# A nanobody against a KTSC domain, mutation by mutation

The surface this nanobody covers is mostly helical, with some loop, and mixes nonpolar side chains with charged ones. It belongs to a KTSC domain-containing protein from Solirubrobacter. All structures and binding outcomes here come from computation, and none is measured.

Target sequence: MKRVEWQPCSSAAIDRYRYRAGALEIVFADSDEYYTFPCSEMLYEEFLVAPSKGRFVNGVLKPHAETLGWTPTPKPL

Starting nanobody: EVQLQASGGGLVQPGGSLRLSCAASGIILSSYMVSWYRQAPGKQREVVATILLRGHTLYQDSVEGRFTISRDMAKNTVYLQMNSLKPEDTAVYFCNANDLSPSGTQYWGQGTQVTVSS

The predicted pose of the binder on its target:
């Protein structure tokens, strides 16, 4: 079974991301930490095709986490 | 000129139903992320339901199973079907369209009042 690896991102706001087990992990630009967002497979497909992944995080993922009572907490890489 | 027109609010008893409509002119709503927000007096505006570009829907936990967001492409309209309404659903409801582009273009409709009371 392949390990889930970080995917590079060309976004000015996001350095890399990784999807596993209903969660999307994001390393923001200029950060040595990652944040975890609740994210179904279908929502991940929306993220992958978003015109701006940075806008998607701020406009979709953060509000979605908030509506679930989830507070994303940074973790060290 | 872009306009979003939200309608369908009203006064209902607990357990009742309403359907809100957000009709658009000047844009094609199916090319936008469309969300319903609500704001009760003295509280922060909060998102309750969203339909994304590919049609995936997201709901606030407190409304999931009771509210359904949908769109009708022929009418360029997004709906919020609200069932099993509770007094805590009382708020002004707004629709928002966001193109999720780098420029961050979005549009807001005017609010429609929903009141759930005996």
């Amino acid at each position: 079974m392949k390990r889930v690896e970080w995917q590079p991102c060309s976004s000015a706001a996001i350095d890399r991301y990784r999807y596993r087990a209903g969660a999307l992990e994001i390393v923001f630009a200029d950060s040595d930490e990652y944040y975890t967002f609740p994210c179904s497979e279908m929502l991940y497909e929306e993220f992958l095709v978003a015109p701006s992944k940075g806008r998607f995080v701020n406009g979709v993922l953060k509000p979605h986490a908030e509506t679930l009572g989830w507070t994303p907490t940074p973790k060290p890489l | 000129e872009v306009q979003l027109q939200a309608s369908g609010g009203g006064l209902v008893q607990p357990g009742g139903s309403l359907r809100l409509s957000c009709a658009a002119s000047g844009i094609i709503l199916s090319s936008y992320m469309v969300s319903w927000y609500r704001q009760a007096p003295g509280k922060q505006r909060e998102v309750v339901a969203t339909i994304l570009l590919r049609g995936h829907t997201l709901y606030q936990d407190s409304v999931e199973g009771r509210f359904t967001i949908s769109r009708d492409m022929a009418k360029n309209t997004v709906y919020l079907q609200m069932n099993s309404l509770k007094p805590e659903d009382t708020a002004v409801y707004f629709c928002n369209a966001n193109d999720l582009s780098p420029s961050g273009t979005q549009y807001w409709g005017q609010g429609t009042q929903v009141t759930v009371s005996s």

Residues are numbered sequentially along each chain, without an antibody numbering scheme. The nanobody meets the target mainly through two loops, CDR2 and CDR3. Every mutation is in the binder, and each trial is compared with the parent, the best design up to that point.

## Trial 1: L58→D

Is binding predicted to be tighter or looser after L58→D in CDR2?

Result: Looser, in the model. Binder L58 rests against target L43 and H64, whereas the aspartate variant has no reliable docked structure. A short, charged side chain probably cannot replace leucine's nonpolar contact.

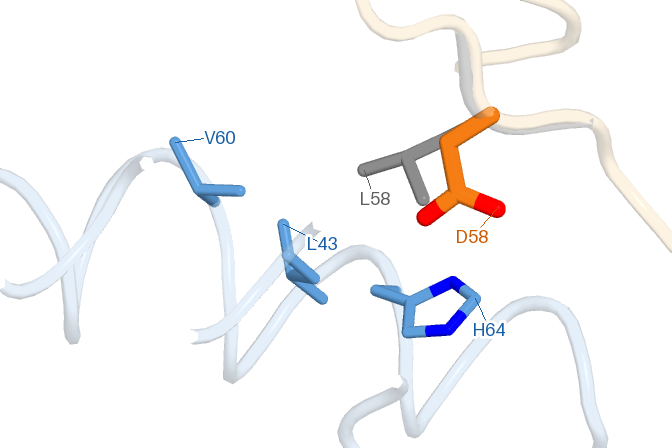
L58→D overlaid on the parent's pose near target L43, V60 and H64, with the old side chain gray, the new one orange and target residues blue. Dashes in these pictures mark polar contacts in a single prediction; a bond that most other predictions lack is treated as absent in the text.

## Trial 2: L100→K

Is any binding benefit expected from L100→K in CDR3?

Result: None; it is a predicted liability. Binder L100 lies against target F56 and V60 and forms a backbone-to-backbone hydrogen bond with target S52. With lysine, the binder cannot be placed confidently. A positive charge likely suits neither those hydrophobic residues nor nearby target R55.

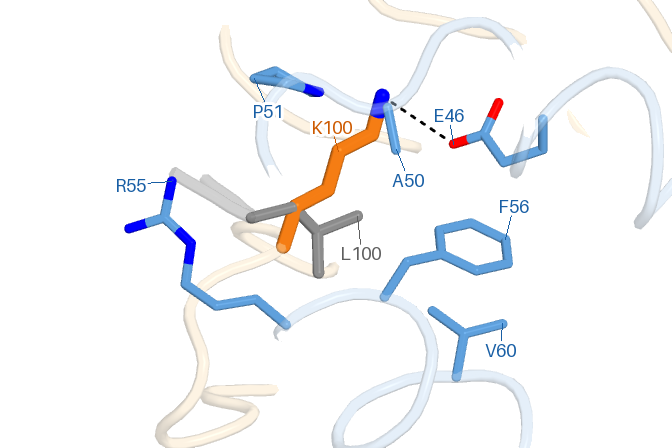
L100→K among target E46, P51, R55, F56 and V60.

## Trial 3: L52→N

Is it true that the CDR2 variant L52→N outperforms the parent in modelled binding?

Result: No, it is predicted to underperform. Binder L52 nestles against target E46 and V60, while the asparagine variant's position is uncertain. The amide may give up water without finding a partner, and it offers the valine little nonpolar surface.

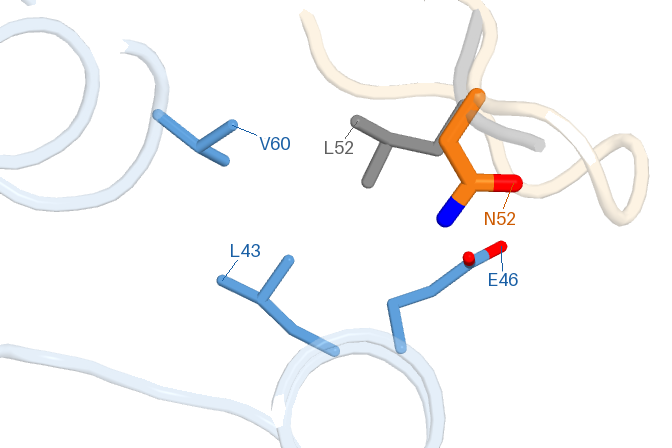
L52→N superimposed on the parent's pose beside target L43, E46 and V60.

## Trial 4: R54→L

Suppose R54→L is introduced in CDR2. What happens to predicted binding?

Result: Predicted binding increases greatly, and this variant becomes the parent. Binder R54 lies against target E46 and V49, with a backbone hydrogen bond to E46 but no salt bridge. Leucine keeps these contacts and adds target E45. Despite the two acids, the site seems to reward a compact hydrophobe against the valine and the glutamates' carbon stems.

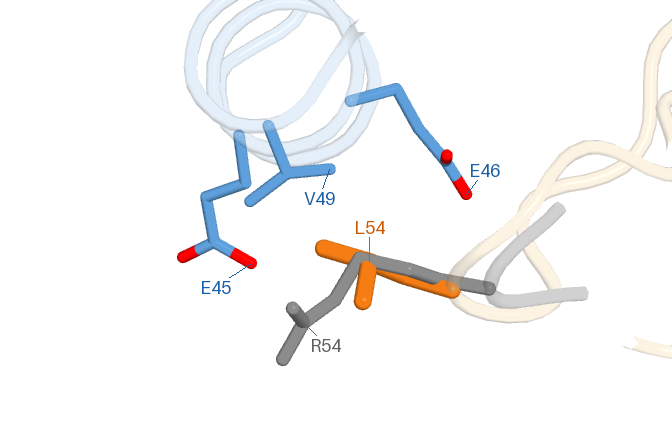
R54→L beside target E45, E46 and V49.

## Trial 5: L54→R, H56→S, S101→T, G104→W

Does computed binding rise after L54→R and H56→S in CDR2, with S101→T and G104→W in CDR3?

Result: No, computed binding falls, and the parent stays. Binder R54 loses the contact with target E45. Binder S56 adds a hydrogen bond to target E46 but gives up histidine's packing on target M42 and L43. Binder T101 lacks serine's backbone hydrogen bond to target R55, while binder W104 gains contact with target R55 and G59. Undoing trial 4 is a likely cost, though the other effects cannot be separated.

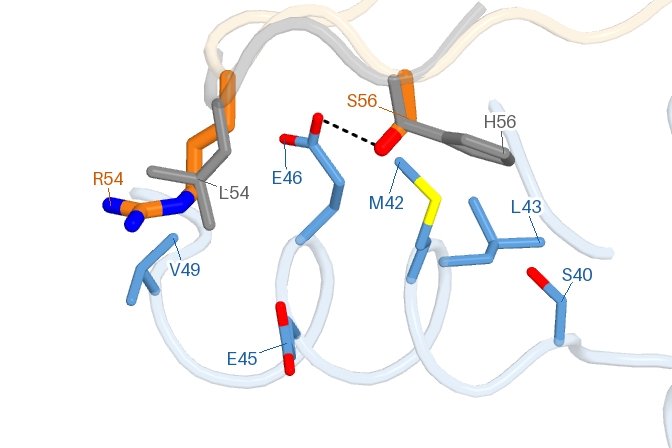
H56→S and L54→R near target M42, L43, E45, E46 and V49.

## Trial 6: S101→G

Does the model bind tighter or looser after S101→G in CDR3?

Result: Neither, really, in the prediction, so the parent is kept. Glycine preserves the backbone hydrogen bond to target R55, although binder P102 loses contact with target S52. The serine side chain appears dispensable.

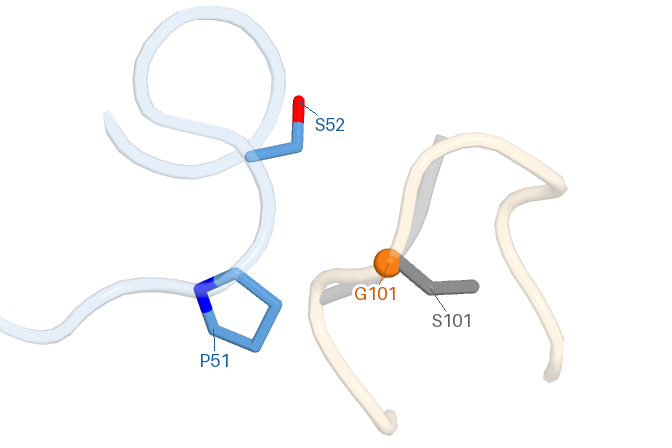
S101→G near target P51 and S52.

## Trial 7: H56→F

Does H56→F in CDR2 bring any predicted binding benefit?

Result: No benefit and no harm are predicted, and the parent stands. Both rings sit against target M42, L43 and E46, and the backbone hydrogen bond to E46 persists. Binder L52 also gains contact with target F56. Ring packing may matter more here than histidine's nitrogens.

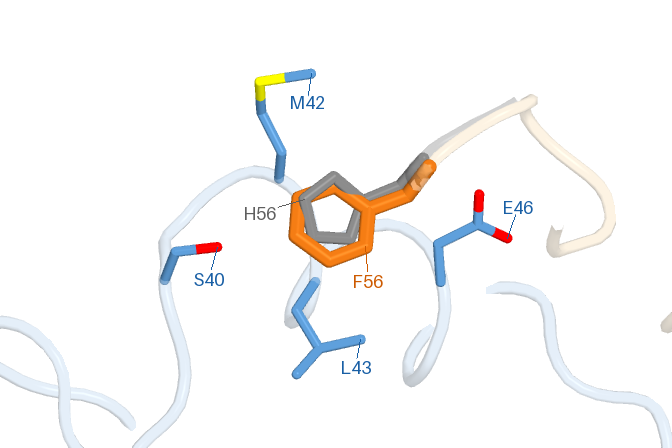
H56→F beside target S40, M42, L43 and E46.

## Trial 8: L52→I, G55→R, L100→F, P102→T

Is it fair to say that L52→I and G55→R in CDR2, with L100→F and P102→T in CDR3, outperform the parent in computed binding?

Result: No, the variant is predicted to underperform by a wide margin. In the parent, binder L52 and G55 engage target E46, binder L100 touches target S52 and F56, and binder P102 meets target S52 and R55. The variant has no dependable pose. Replacing glycine and proline could reshape both loops, but no single mutation can be blamed.

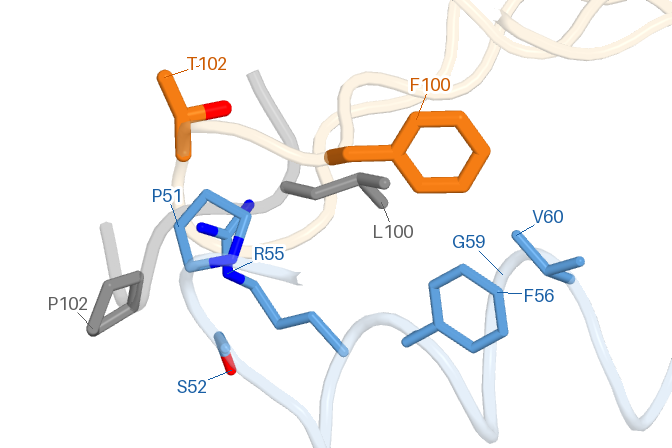
L100→F and P102→T near target S52, R55, F56 and V60.

## Trial 9: N98→D

If N98→D is introduced in CDR3, what is binding expected to do?

Result: Expected binding increases, and the variant becomes the parent. Binder N98 makes no lasting target contact, whereas aspartate, nearly the same shape, forms a salt bridge with target R55. That charge pair apparently outweighs two losses: binder L53's packing on target P51 and binder P102's backbone hydrogen bond to target R55.

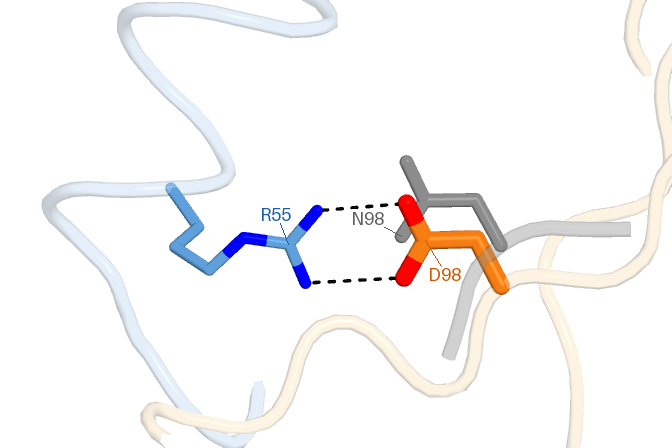
N98→D beside target R55.

## Trial 10: H56→L, L100→T, S101→E, G104→Q

Does modelled binding rise with H56→L in CDR2 and L100→T, S101→E and G104→Q in CDR3?

Result: No, modelled binding falls sharply. The parent's H56 ring covers target M42, L43 and E46, its L100 and S101 backbones bond to target S52 and R55, and its G104 grazes target R55. No trustworthy complex emerges for the variant. Losing the ring or disturbing CDR3 could each contribute.

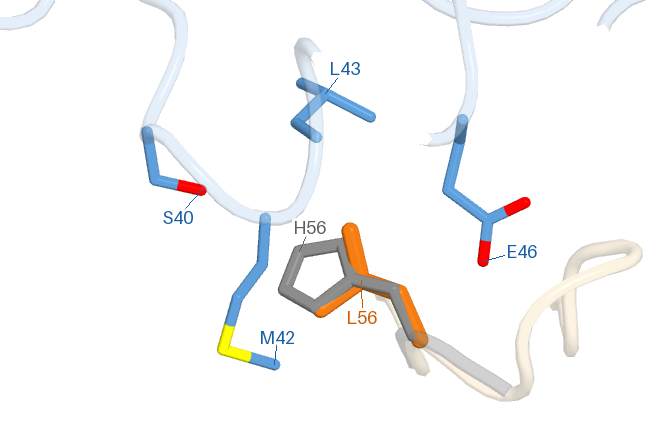
H56→L near target S40, M42, L43 and E46.

## Trial 11: L52→H, G55→K, H56→Y, S101→D

Is predicted binding tighter or looser after L52→H, G55→K and H56→Y in CDR2 and S101→D in CDR3?

Result: Much looser, by prediction. All three CDR2 residues contact target E46 in the parent, and binder S101 bonds to target R55. The variant's placement is unresolved. A more polar residue at binder position 52 echoes trial 3, but that is only one possible cause.

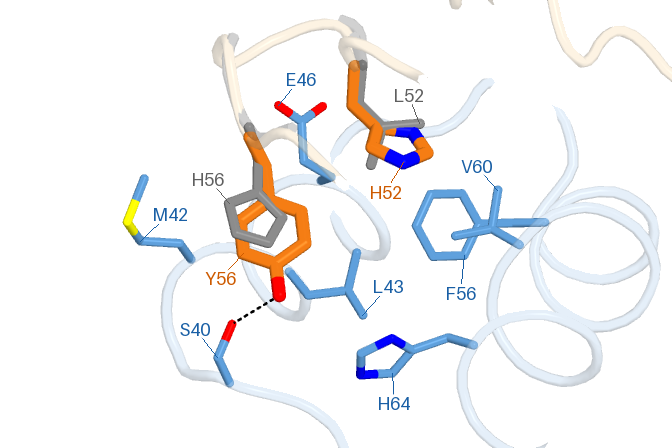
H56→Y and L52→H among target M42, L43, E46, F56, V60 and H64.

## Trial 12: L53→Q

Is there a computed binding benefit from L53→Q in CDR2?

Result: None; the model makes it a liability. Leucine and glutamine both form a backbone hydrogen bond to target E46, so the contacts leave the decline unexplained.

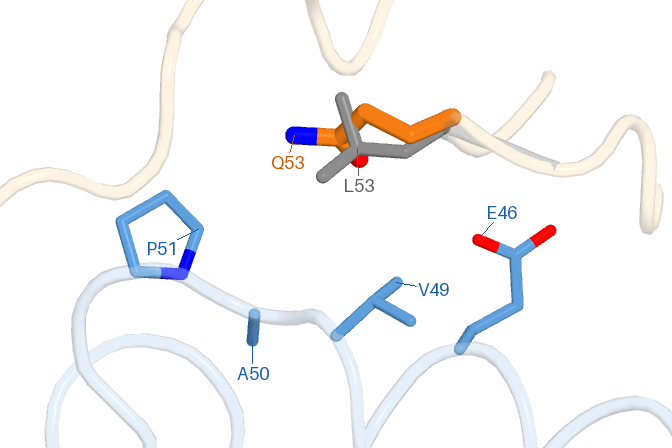
L53→Q near target E46, V49, A50 and P51.

## Trial 13: L54→K, H56→I, L100→V, P102→Y

Would L54→K and H56→I in CDR2, with L100→V and P102→Y in CDR3, be expected to outperform the parent at binding?

Result: No, predicted binding is far weaker. The parent's L54 and H56 cover the target helix from M42 to V49, while its L100 and P102 meet target S52. The variant cannot be docked with confidence. Lysine restores a long positive side chain where arginine fared worse than leucine, though its share of the loss is unknown.

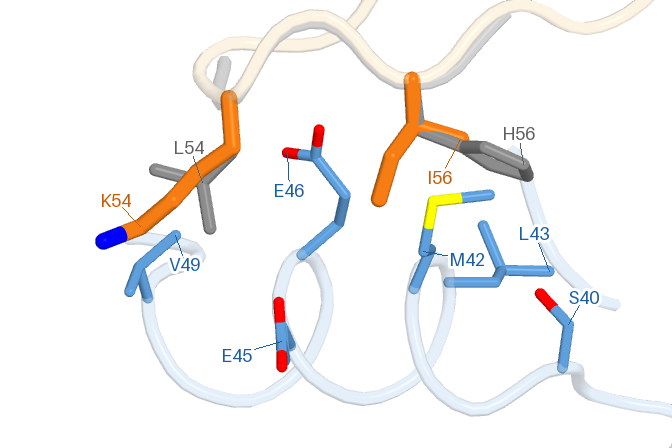
H56→I and L54→K laid onto the parent's pose near target M42, L43, E45, E46 and V49.

## Trial 14: L54→F, D99→E, L100→V, P102→S

What happens to modelled binding on introducing L54→F in CDR2 and D99→E, L100→V and P102→S in CDR3?

Result: Modelled binding decreases steeply. Binder F54 keeps target E46 and V49 but misses E45, and binder H56 loses its backbone hydrogen bond to target E46. Binder E99 only brushes target P51, no longer reaching R55, and binder S102 touches target S52 more lightly than proline does. Binder V100 keeps its backbone bond and gains packing on target R55 and F56. A poorer CDR2 fit is plausible, but no mutation is isolated.

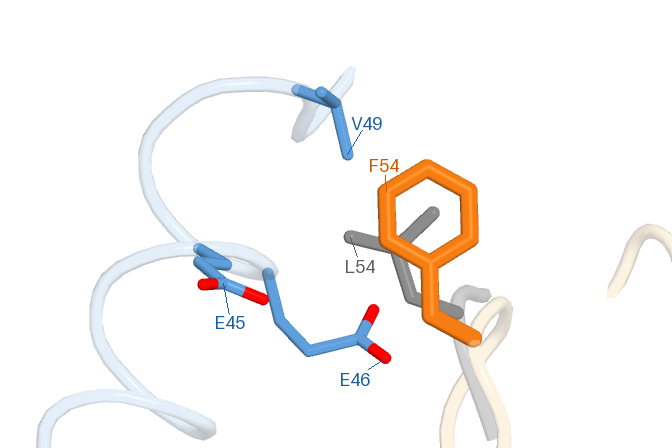
L54→F beside target E45, E46 and V49.

## Trial 15: H56→F, L58→M, Y59→K, S101→G

Does predicted binding rise after H56→F, L58→M and Y59→K in CDR2 and S101→G in CDR3?

Result: Yes, predicted binding rises, and all four mutations pass into the new parent. Binder F56 keeps histidine's contacts and adds target H64. Binder M58 reaches target V60 as well as H64, and binder K59 skims target T67, where tyrosine has no steady contact. Binder G101 retains the backbone bond to target R55. Binder L52 gains target F56, while binder P102 loses target S52.

H56→F and S101→G are each neutral on an earlier parent. The gain may therefore come from the other two mutations or from the combination, perhaps through fuller packing around target V60 and H64.

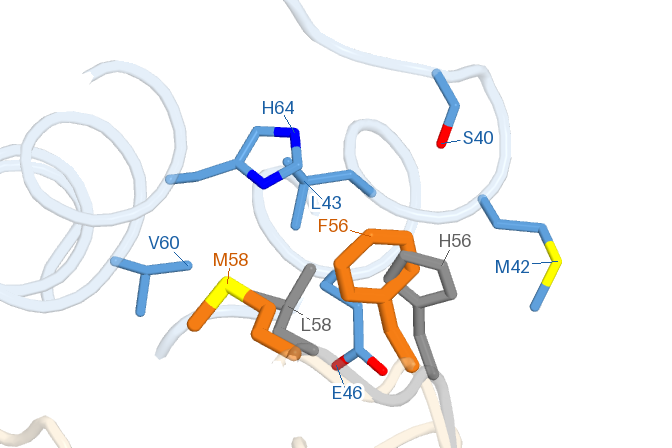
H56→F and L58→M among target M42, L43, E46, V60 and H64.

## Trial 16: L52→K, L53→V, D98→N, D99→T

Is predicted binding tighter or looser with L52→K and L53→V in CDR2 and D98→N and D99→T in CDR3?

Result: Far looser, as computed. In the parent, binder L52 fits against target E46, F56 and V60, binder L53 bonds to target E46, binder D98 pairs with target R55, and binder D99 lightly touches target P51 and R55. The variant yields no reliable pose. It puts a charge in a largely hydrophobic site and removes the salt-bridging acid, and both probably hurt.

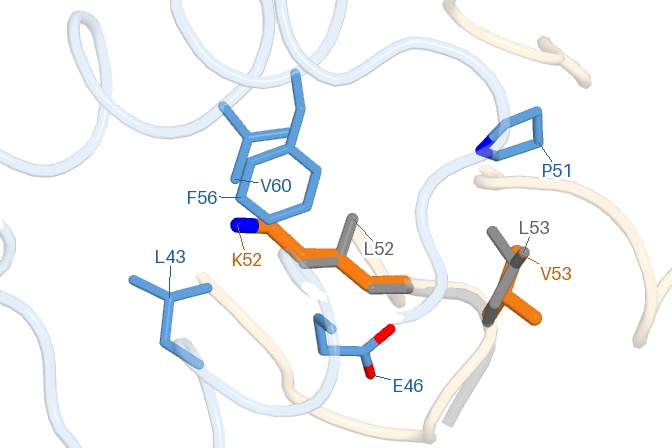
L52→K and L53→V overlaid on the parent's pose near target L43, E46, P51, F56 and V60.

## The resulting design

The best design comes from trial 15 and carries R54→L, H56→F, L58→M, Y59→K, N98→D and S101→G. Its modelled interface is confident, and it is predicted to bind far better than the starting nanobody.

Final nanobody: EVQLQASGGGLVQPGGSLRLSCAASGIILSSYMVSWYRQAPGKQREVVATILLLGFTMKQDSVEGRFTISRDMAKNTVYLQMNSLKPEDTAVYFCNADDLGPSGTQYWGQGTQVTVSS

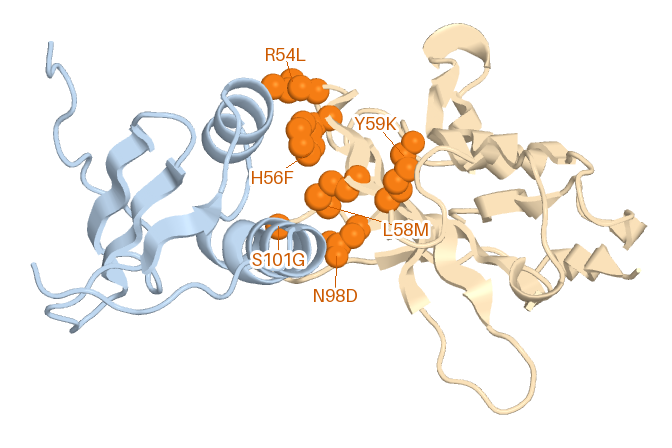
The whole final complex, with the target pale blue, the binder pale orange and side chains that differ from the start as orange spheres.

## What this target wants from a binder

The predictions favor a largely hydrophobic CDR2. Binder position 52 suits leucine against target E46, F56 and V60, and position 54 suits leucine against target E45, E46 and V49. Position 56 takes histidine or phenylalanine over target M42 and L43, while position 58 takes leucine or methionine near target H64. The backbone of binder residues 53 to 56 hydrogen-bonds to target E46, with leucine preferred to glutamine at 53.

In CDR3, the predictions favor aspartate at binder position 98 to pair with target R55. Binder L100 and a small residue at 101, serine or glycine, supply backbone bonds to target S52 and R55.

The substitutions to avoid, on these predictions, put polar or charged side chains in place of the leucines: asparagine at binder position 52, glutamine at 53, arginine at 54, aspartate at 58 and lysine at 100. Binder G55 and P102 are replaced only in combinations that fare poorly, so keeping them is prudent, although their individual importance is untested.